Mutations in an antibody Fv against a Leptospira FDX-ACB domain

The target was the FDX-ACB domain of the phenylalanine--tRNA ligase beta subunit from Leptospira biflexa serovar Patoc. The site comprised loops and adjoining stretches of helix and strand, with charged side chains lying beside a hydrophobic patch.

Target sequence: SHFPQGQLDLSLIMNESDPTESFANLVKTLRIPELESVFVQTIFQGESVGEGKKSVTYRFILMSYDKTFTQDRFKELSDRLVETAKSNGYSLR

Starting Fv: VH: EVQLVQSGAEVKKPGSSVKVSCKASGYIDDDFIVSWVRQAPGQGLEWMGEIISILSLTYYAQKFQGRVTITADESTSTAYMELSSLRSEDTAVYYCARYLPGARRGVAYWGQGTLVTVSS VL: NFMLTQPHSVSESPGKTVTISCTRSSGSIRDTSLQWYQQRPGSAPTTVIYRFTFRPSGVPDRFSGSIDSSSNSASLTISGLKTEDEADYYCQSYAIGSIPGVFGGGTKLTVL

All structures and binding effects were computed rather than measured, and may be mistaken. Residues are numbered sequentially along each chain, and those of the binder are labelled heavy or light. Each round was built on and compared with the baseline, the best design up to that point.

In round 1, light D31→K produced predicted binding equivalent to the baseline. The aspartate had formed a salt bridge with target R73 while lying near the like charge of target E76. Lysine kept only the backbone hydrogen bond to target R80. Losing an attraction and a repulsion together may have left the balance unchanged, and the mutation was not kept.

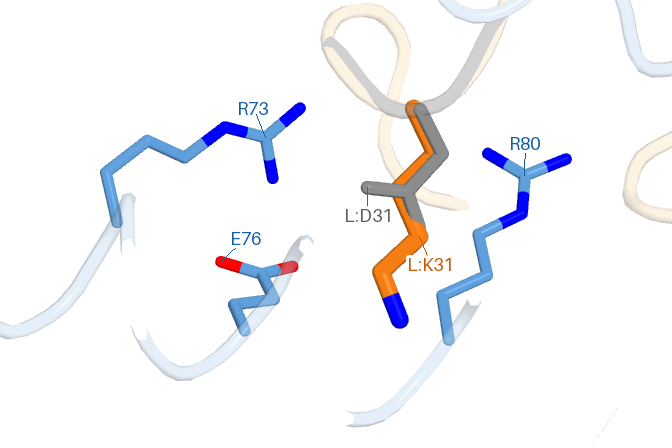
Light D31→K with target R73, E76 and R80, showing the old side chain in gray, the new one in orange and target residues in blue. Dashes in these pictures mark polar contacts in a single prediction; a bond that most other predictions lack is treated as absent in the text.

With heavy I52→S/Y99→K/A103→Y in round 2, the binder was predicted to bind less avidly, and the set was dropped. Heavy I52 had packed on target T29 and heavy A103 on target L35, but neither replacement held a stable contact. Heavy K99 also put a positive charge near target R31, which the tyrosine had only grazed. Lost packing, repulsion or both could have been responsible.

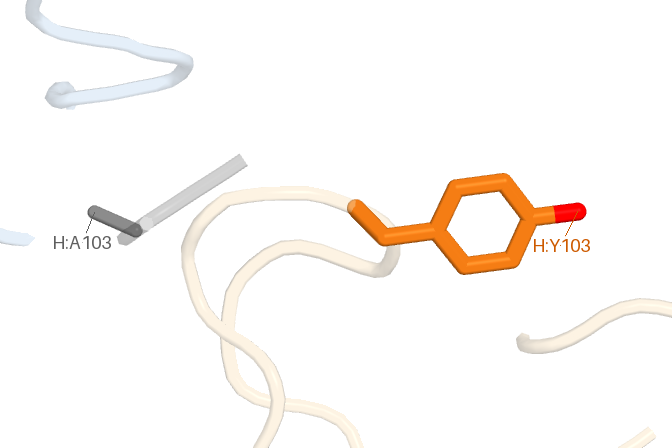
Heavy A103→Y, with the old binder laid onto the new pose and no target residue close enough to be drawn.

Under light F54→R in round 3, computed affinity held steady, and the baseline stood. The phenylalanine had rested against target F3, M63 and Y65, whereas arginine formed a salt bridge with target E36. Heavy R105 also gained hydrogen bonds to the backbone of target I32 and L35. The new polar contacts appeared to offset the lost hydrophobic packing.

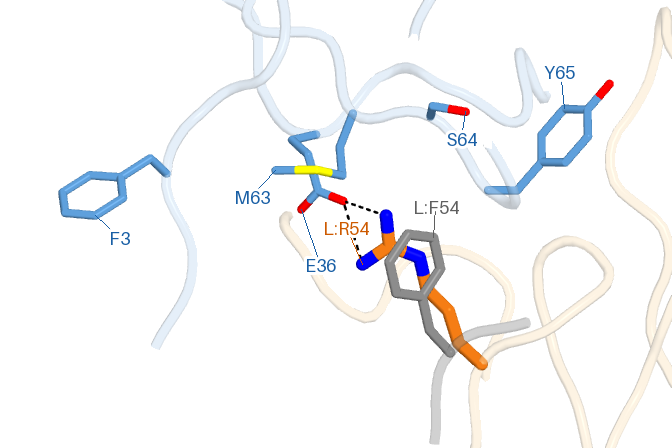
Light F54→R with target F3, E36, M63, S64 and Y65.

In round 4, heavy R104→S/light F54→R came out level with the baseline in the prediction and was not kept. Light R54 again exchanged the hydrophobic patch for a salt bridge with target E36. Heavy S104 lost the packing and backbone hydrogen bond that arginine had made with that same glutamate, suggesting that heavy R104 was dispensable in this setting.

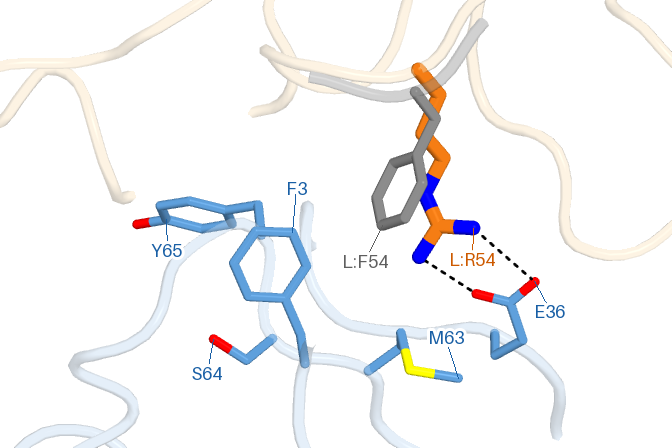
Light F54→R in round 4, with target F3, E36, M63, S64 and Y65.

In round 5, heavy A103→L/light I99→Y gave modelled binding comparable to the baseline. Light Y99 preserved the isoleucine's packing on target T29, added a hydrogen bond to it and reached target L30. Heavy L103 lost the alanine's contact with target L35 and only brushed target E36. Gain and loss may have cancelled, and neither mutation was retained.

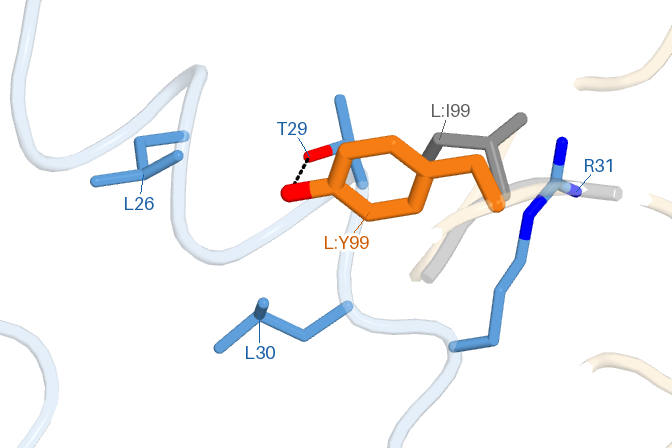
Light I99→Y with target L26, T29, L30 and R31.

With heavy D31→E/light F54→R in round 6, the binder was expected to bind much as before. The longer heavy E31 turned a marginal contact with target K28 into a salt bridge. Light R54 left target F3 and Y65 but stayed against M63, paired with E36 and hydrogen-bonded to the S64 backbone. Packing by heavy I52 and A103 was lost, perhaps offsetting the new charge pairs, and the baseline was unchanged.

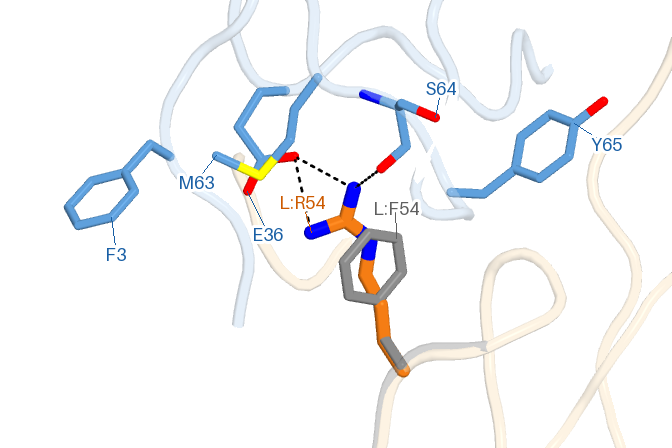
Light F54→R in round 6, with target F3, E36, M63, S64 and Y65.

Under light F52→L in round 7, predicted affinity went up, and the mutation entered the baseline. Leucine packed against target P33 and Y65, just as phenylalanine had. Elsewhere, light R30 gained packing on target Y65 and heavy A103 lost its contact with target L35. The smaller, more flexible side chain may have fitted this surface better, although the contacts alone did not establish why.

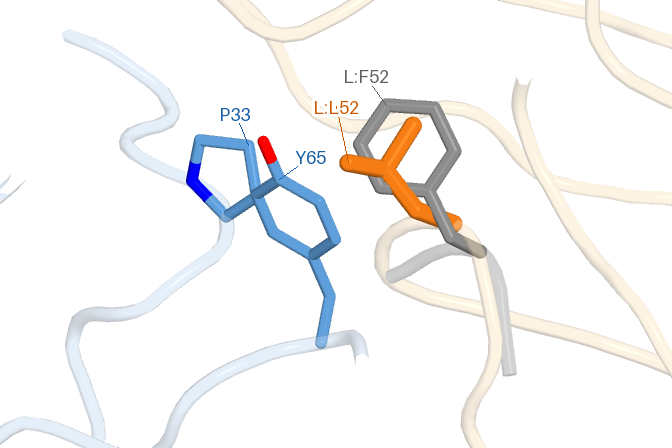
Light F52→L with target P33 and Y65.

In round 8, heavy I54→V/heavy A103→F/light S33→T was computed to be level with the new baseline and was set aside. Heavy V54 still packed on target N25, and heavy F103, despite its bulk, engaged target E36 no more than alanine had. Light T33 kept the serine's backbone hydrogen bond and packing with target R31 and extended to target P33. The largely preserved contacts were consistent with the result.

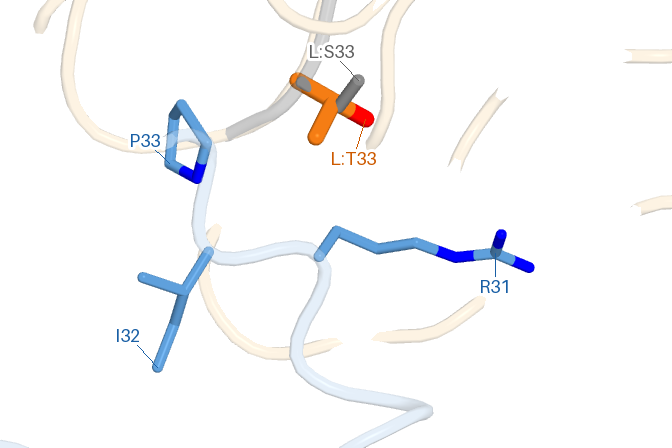
Light S33→T with target R31, I32 and P33.

In round 9, heavy P101→L/light R30→T produced tighter predicted binding than the baseline, and both mutations were carried forward. Heavy L101 lightly touched target K28 and T29, whereas proline had made no lasting contact. Light T30 retained packing on target Y65 and the backbone hydrogen bond to target R73. It gave up the salt bridge with target E76 and the packing on R73, but no longer held a positive charge beside that arginine. Relief of repulsion or a freer heavy CDR3 backbone could have helped, and this round did not separate the two.

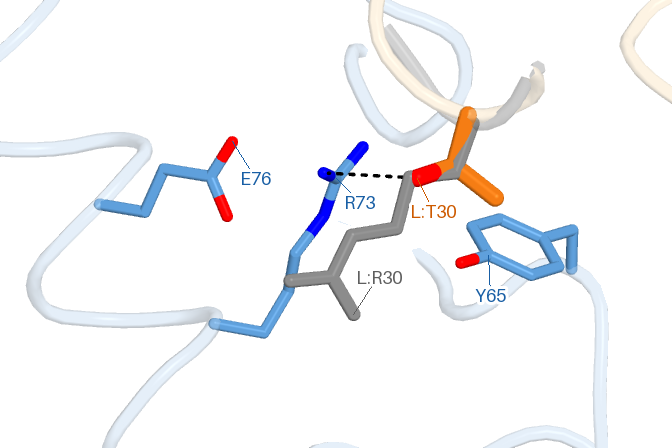
Light R30→T with target Y65, R73 and E76.

With light T32→N in round 10, the binder was modelled as binding less avidly, so the threonine stayed. It had packed against target R31, while asparagine made only glancing contacts with target L30 through P33 and with R80. Heavy L55 also lost target N25, and heavy R105 lost target L35. The compact, branched threonine may therefore have helped to seat both chains.

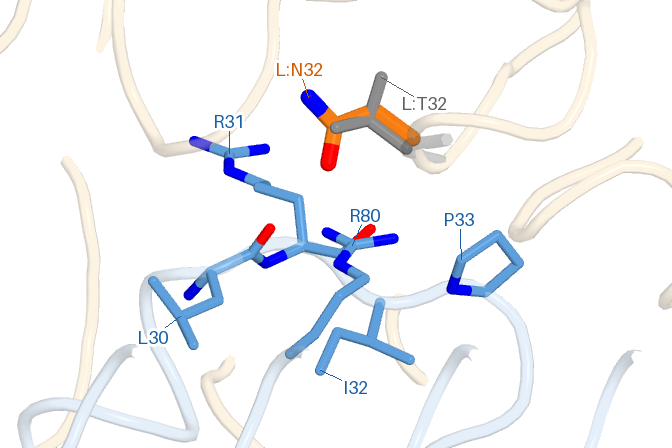
Light T32→N with target L30, R31, I32, P33 and R80.

Under heavy I52→T/light T32→F/light G97→W in round 11, computed affinity went down, and the set was discarded. Light F32 failed to reproduce the threonine's packing on target R31, light W97 only skimmed target L30 and N88, and heavy T52 lost a faint contact with target T29. Heavy L55 and R105 suffered the same losses as in round 10. This cast suspicion on the replacement of light T32 without isolating it.

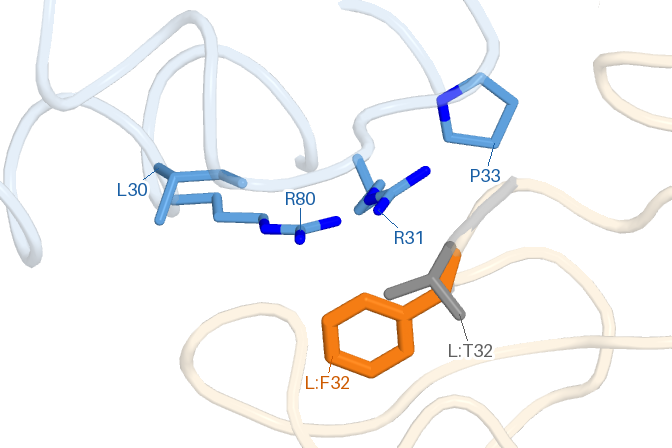
Light T32→F with target L30, R31, P33 and R80.

In round 12, heavy E50→G/light R51→E/light Y94→W came out far behind the baseline in the prediction and was rejected. Heavy E50 had formed a salt bridge with target R31, against which light Y94 packed. Light R51 had paired with target E36 and hydrogen-bonded to the target P33 backbone. The variant could not be placed reliably on the target, so its contacts were unknown. Removing charge complementarity on both chains was a plausible cause.

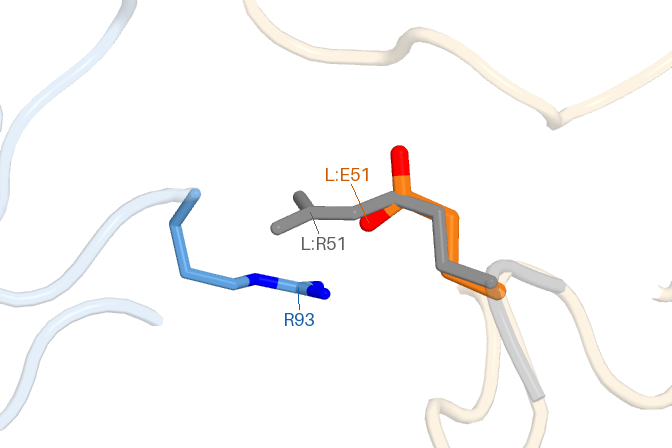
Light R51→E with target R93, the old binder laid onto the new pose.

In round 13, light T30→R gave predicted binding equivalent to the baseline, which kept the threonine. This reversion restored the salt bridge with target E76, along with the packing and like-charge proximity at target R73. Since either residue served about equally well, the gain in round 9 more likely came from heavy P101→L, although the leucine's faint contacts did not explain it.

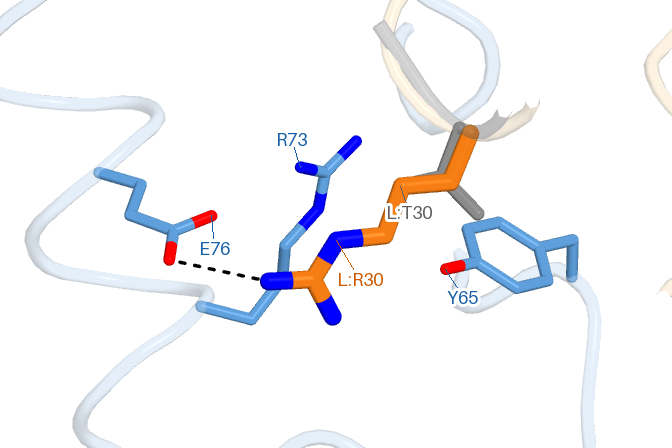
Light T30→R with target Y65, R73 and E76.

With light S33→T/T53→I/G101→H in round 14, the binder was expected to bind more avidly, and all three mutations were kept. Light T33 held the same contacts with target R31 as serine, and light H101 just reached that arginine, where glycine had made no stable contact. Light I53 lost the threonine's hydrogen bond to the target Y65 backbone but packed on target F3 as well as Y65, while light F54 lost its contact with Y65. Better hydrophobic coverage was one possible reason, but no single mutation could be credited.

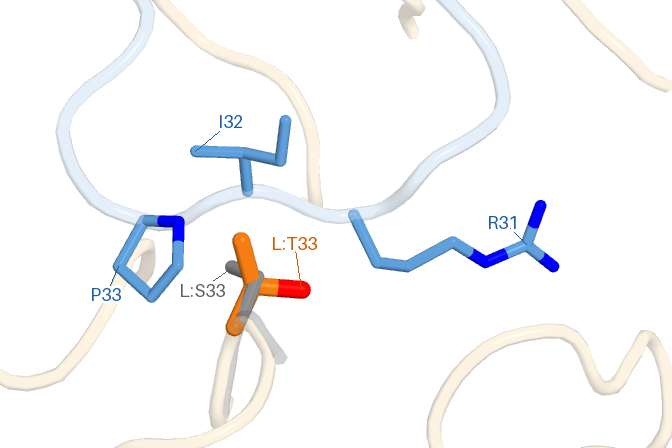
Light S33→T in round 14, with target R31, I32 and P33.

The round 14 design was the best overall, with a confidently modelled interface and far better predicted binding than the start. It carried heavy P101→L and light R30→T/S33→T/F52→L/T53→I/G101→H.

Final Fv: VH: EVQLVQSGAEVKKPGSSVKVSCKASGYIDDDFIVSWVRQAPGQGLEWMGEIISILSLTYYAQKFQGRVTITADESTSTAYMELSSLRSEDTAVYYCARYLLGARRGVAYWGQGTLVTVSS VL: NFMLTQPHSVSESPGKTVTISCTRSSGSITDTTLQWYQQRPGSAPTTVIYRLIFRPSGVPDRFSGSIDSSSNSASLTISGLKTEDEADYYCQSYAIGSIPHVFGGGTKLTVL

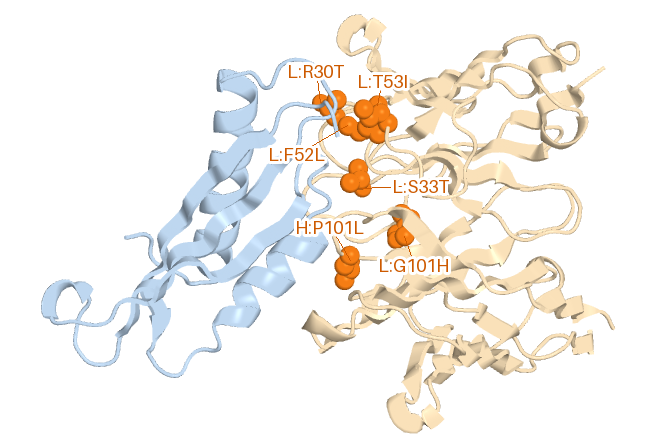
The whole final complex, with the target in pale blue, the binder in pale orange and side chains that differ from the start as orange spheres.

Overall, the predictions favored a binder that surrounded target R31, with an acid at heavy 50, compact residues at light 32 and 33, and tyrosine at light 94, while light R51 paired with target E36. On the patch formed by target F3, P33, M63 and Y65, they favored leucine over phenylalanine at light 52, and the best design placed the hydrophobic light I53 and F54 beside it. Aliphatic heavy I54 and L55 covered the helix around target N25, heavy D31 paired with target K28, and heavy R105 bonded to the target loop backbone. Leucine appeared preferable to proline at heavy 101, whereas new salt bridges from light 30 or 54 brought no net predicted gain. The predictions argued against asparagine at light 32, against the combinations that put a small polar residue at heavy 52 and bulky aromatics elsewhere, and most strongly against replacing heavy E50, light R51 and light Y94 together.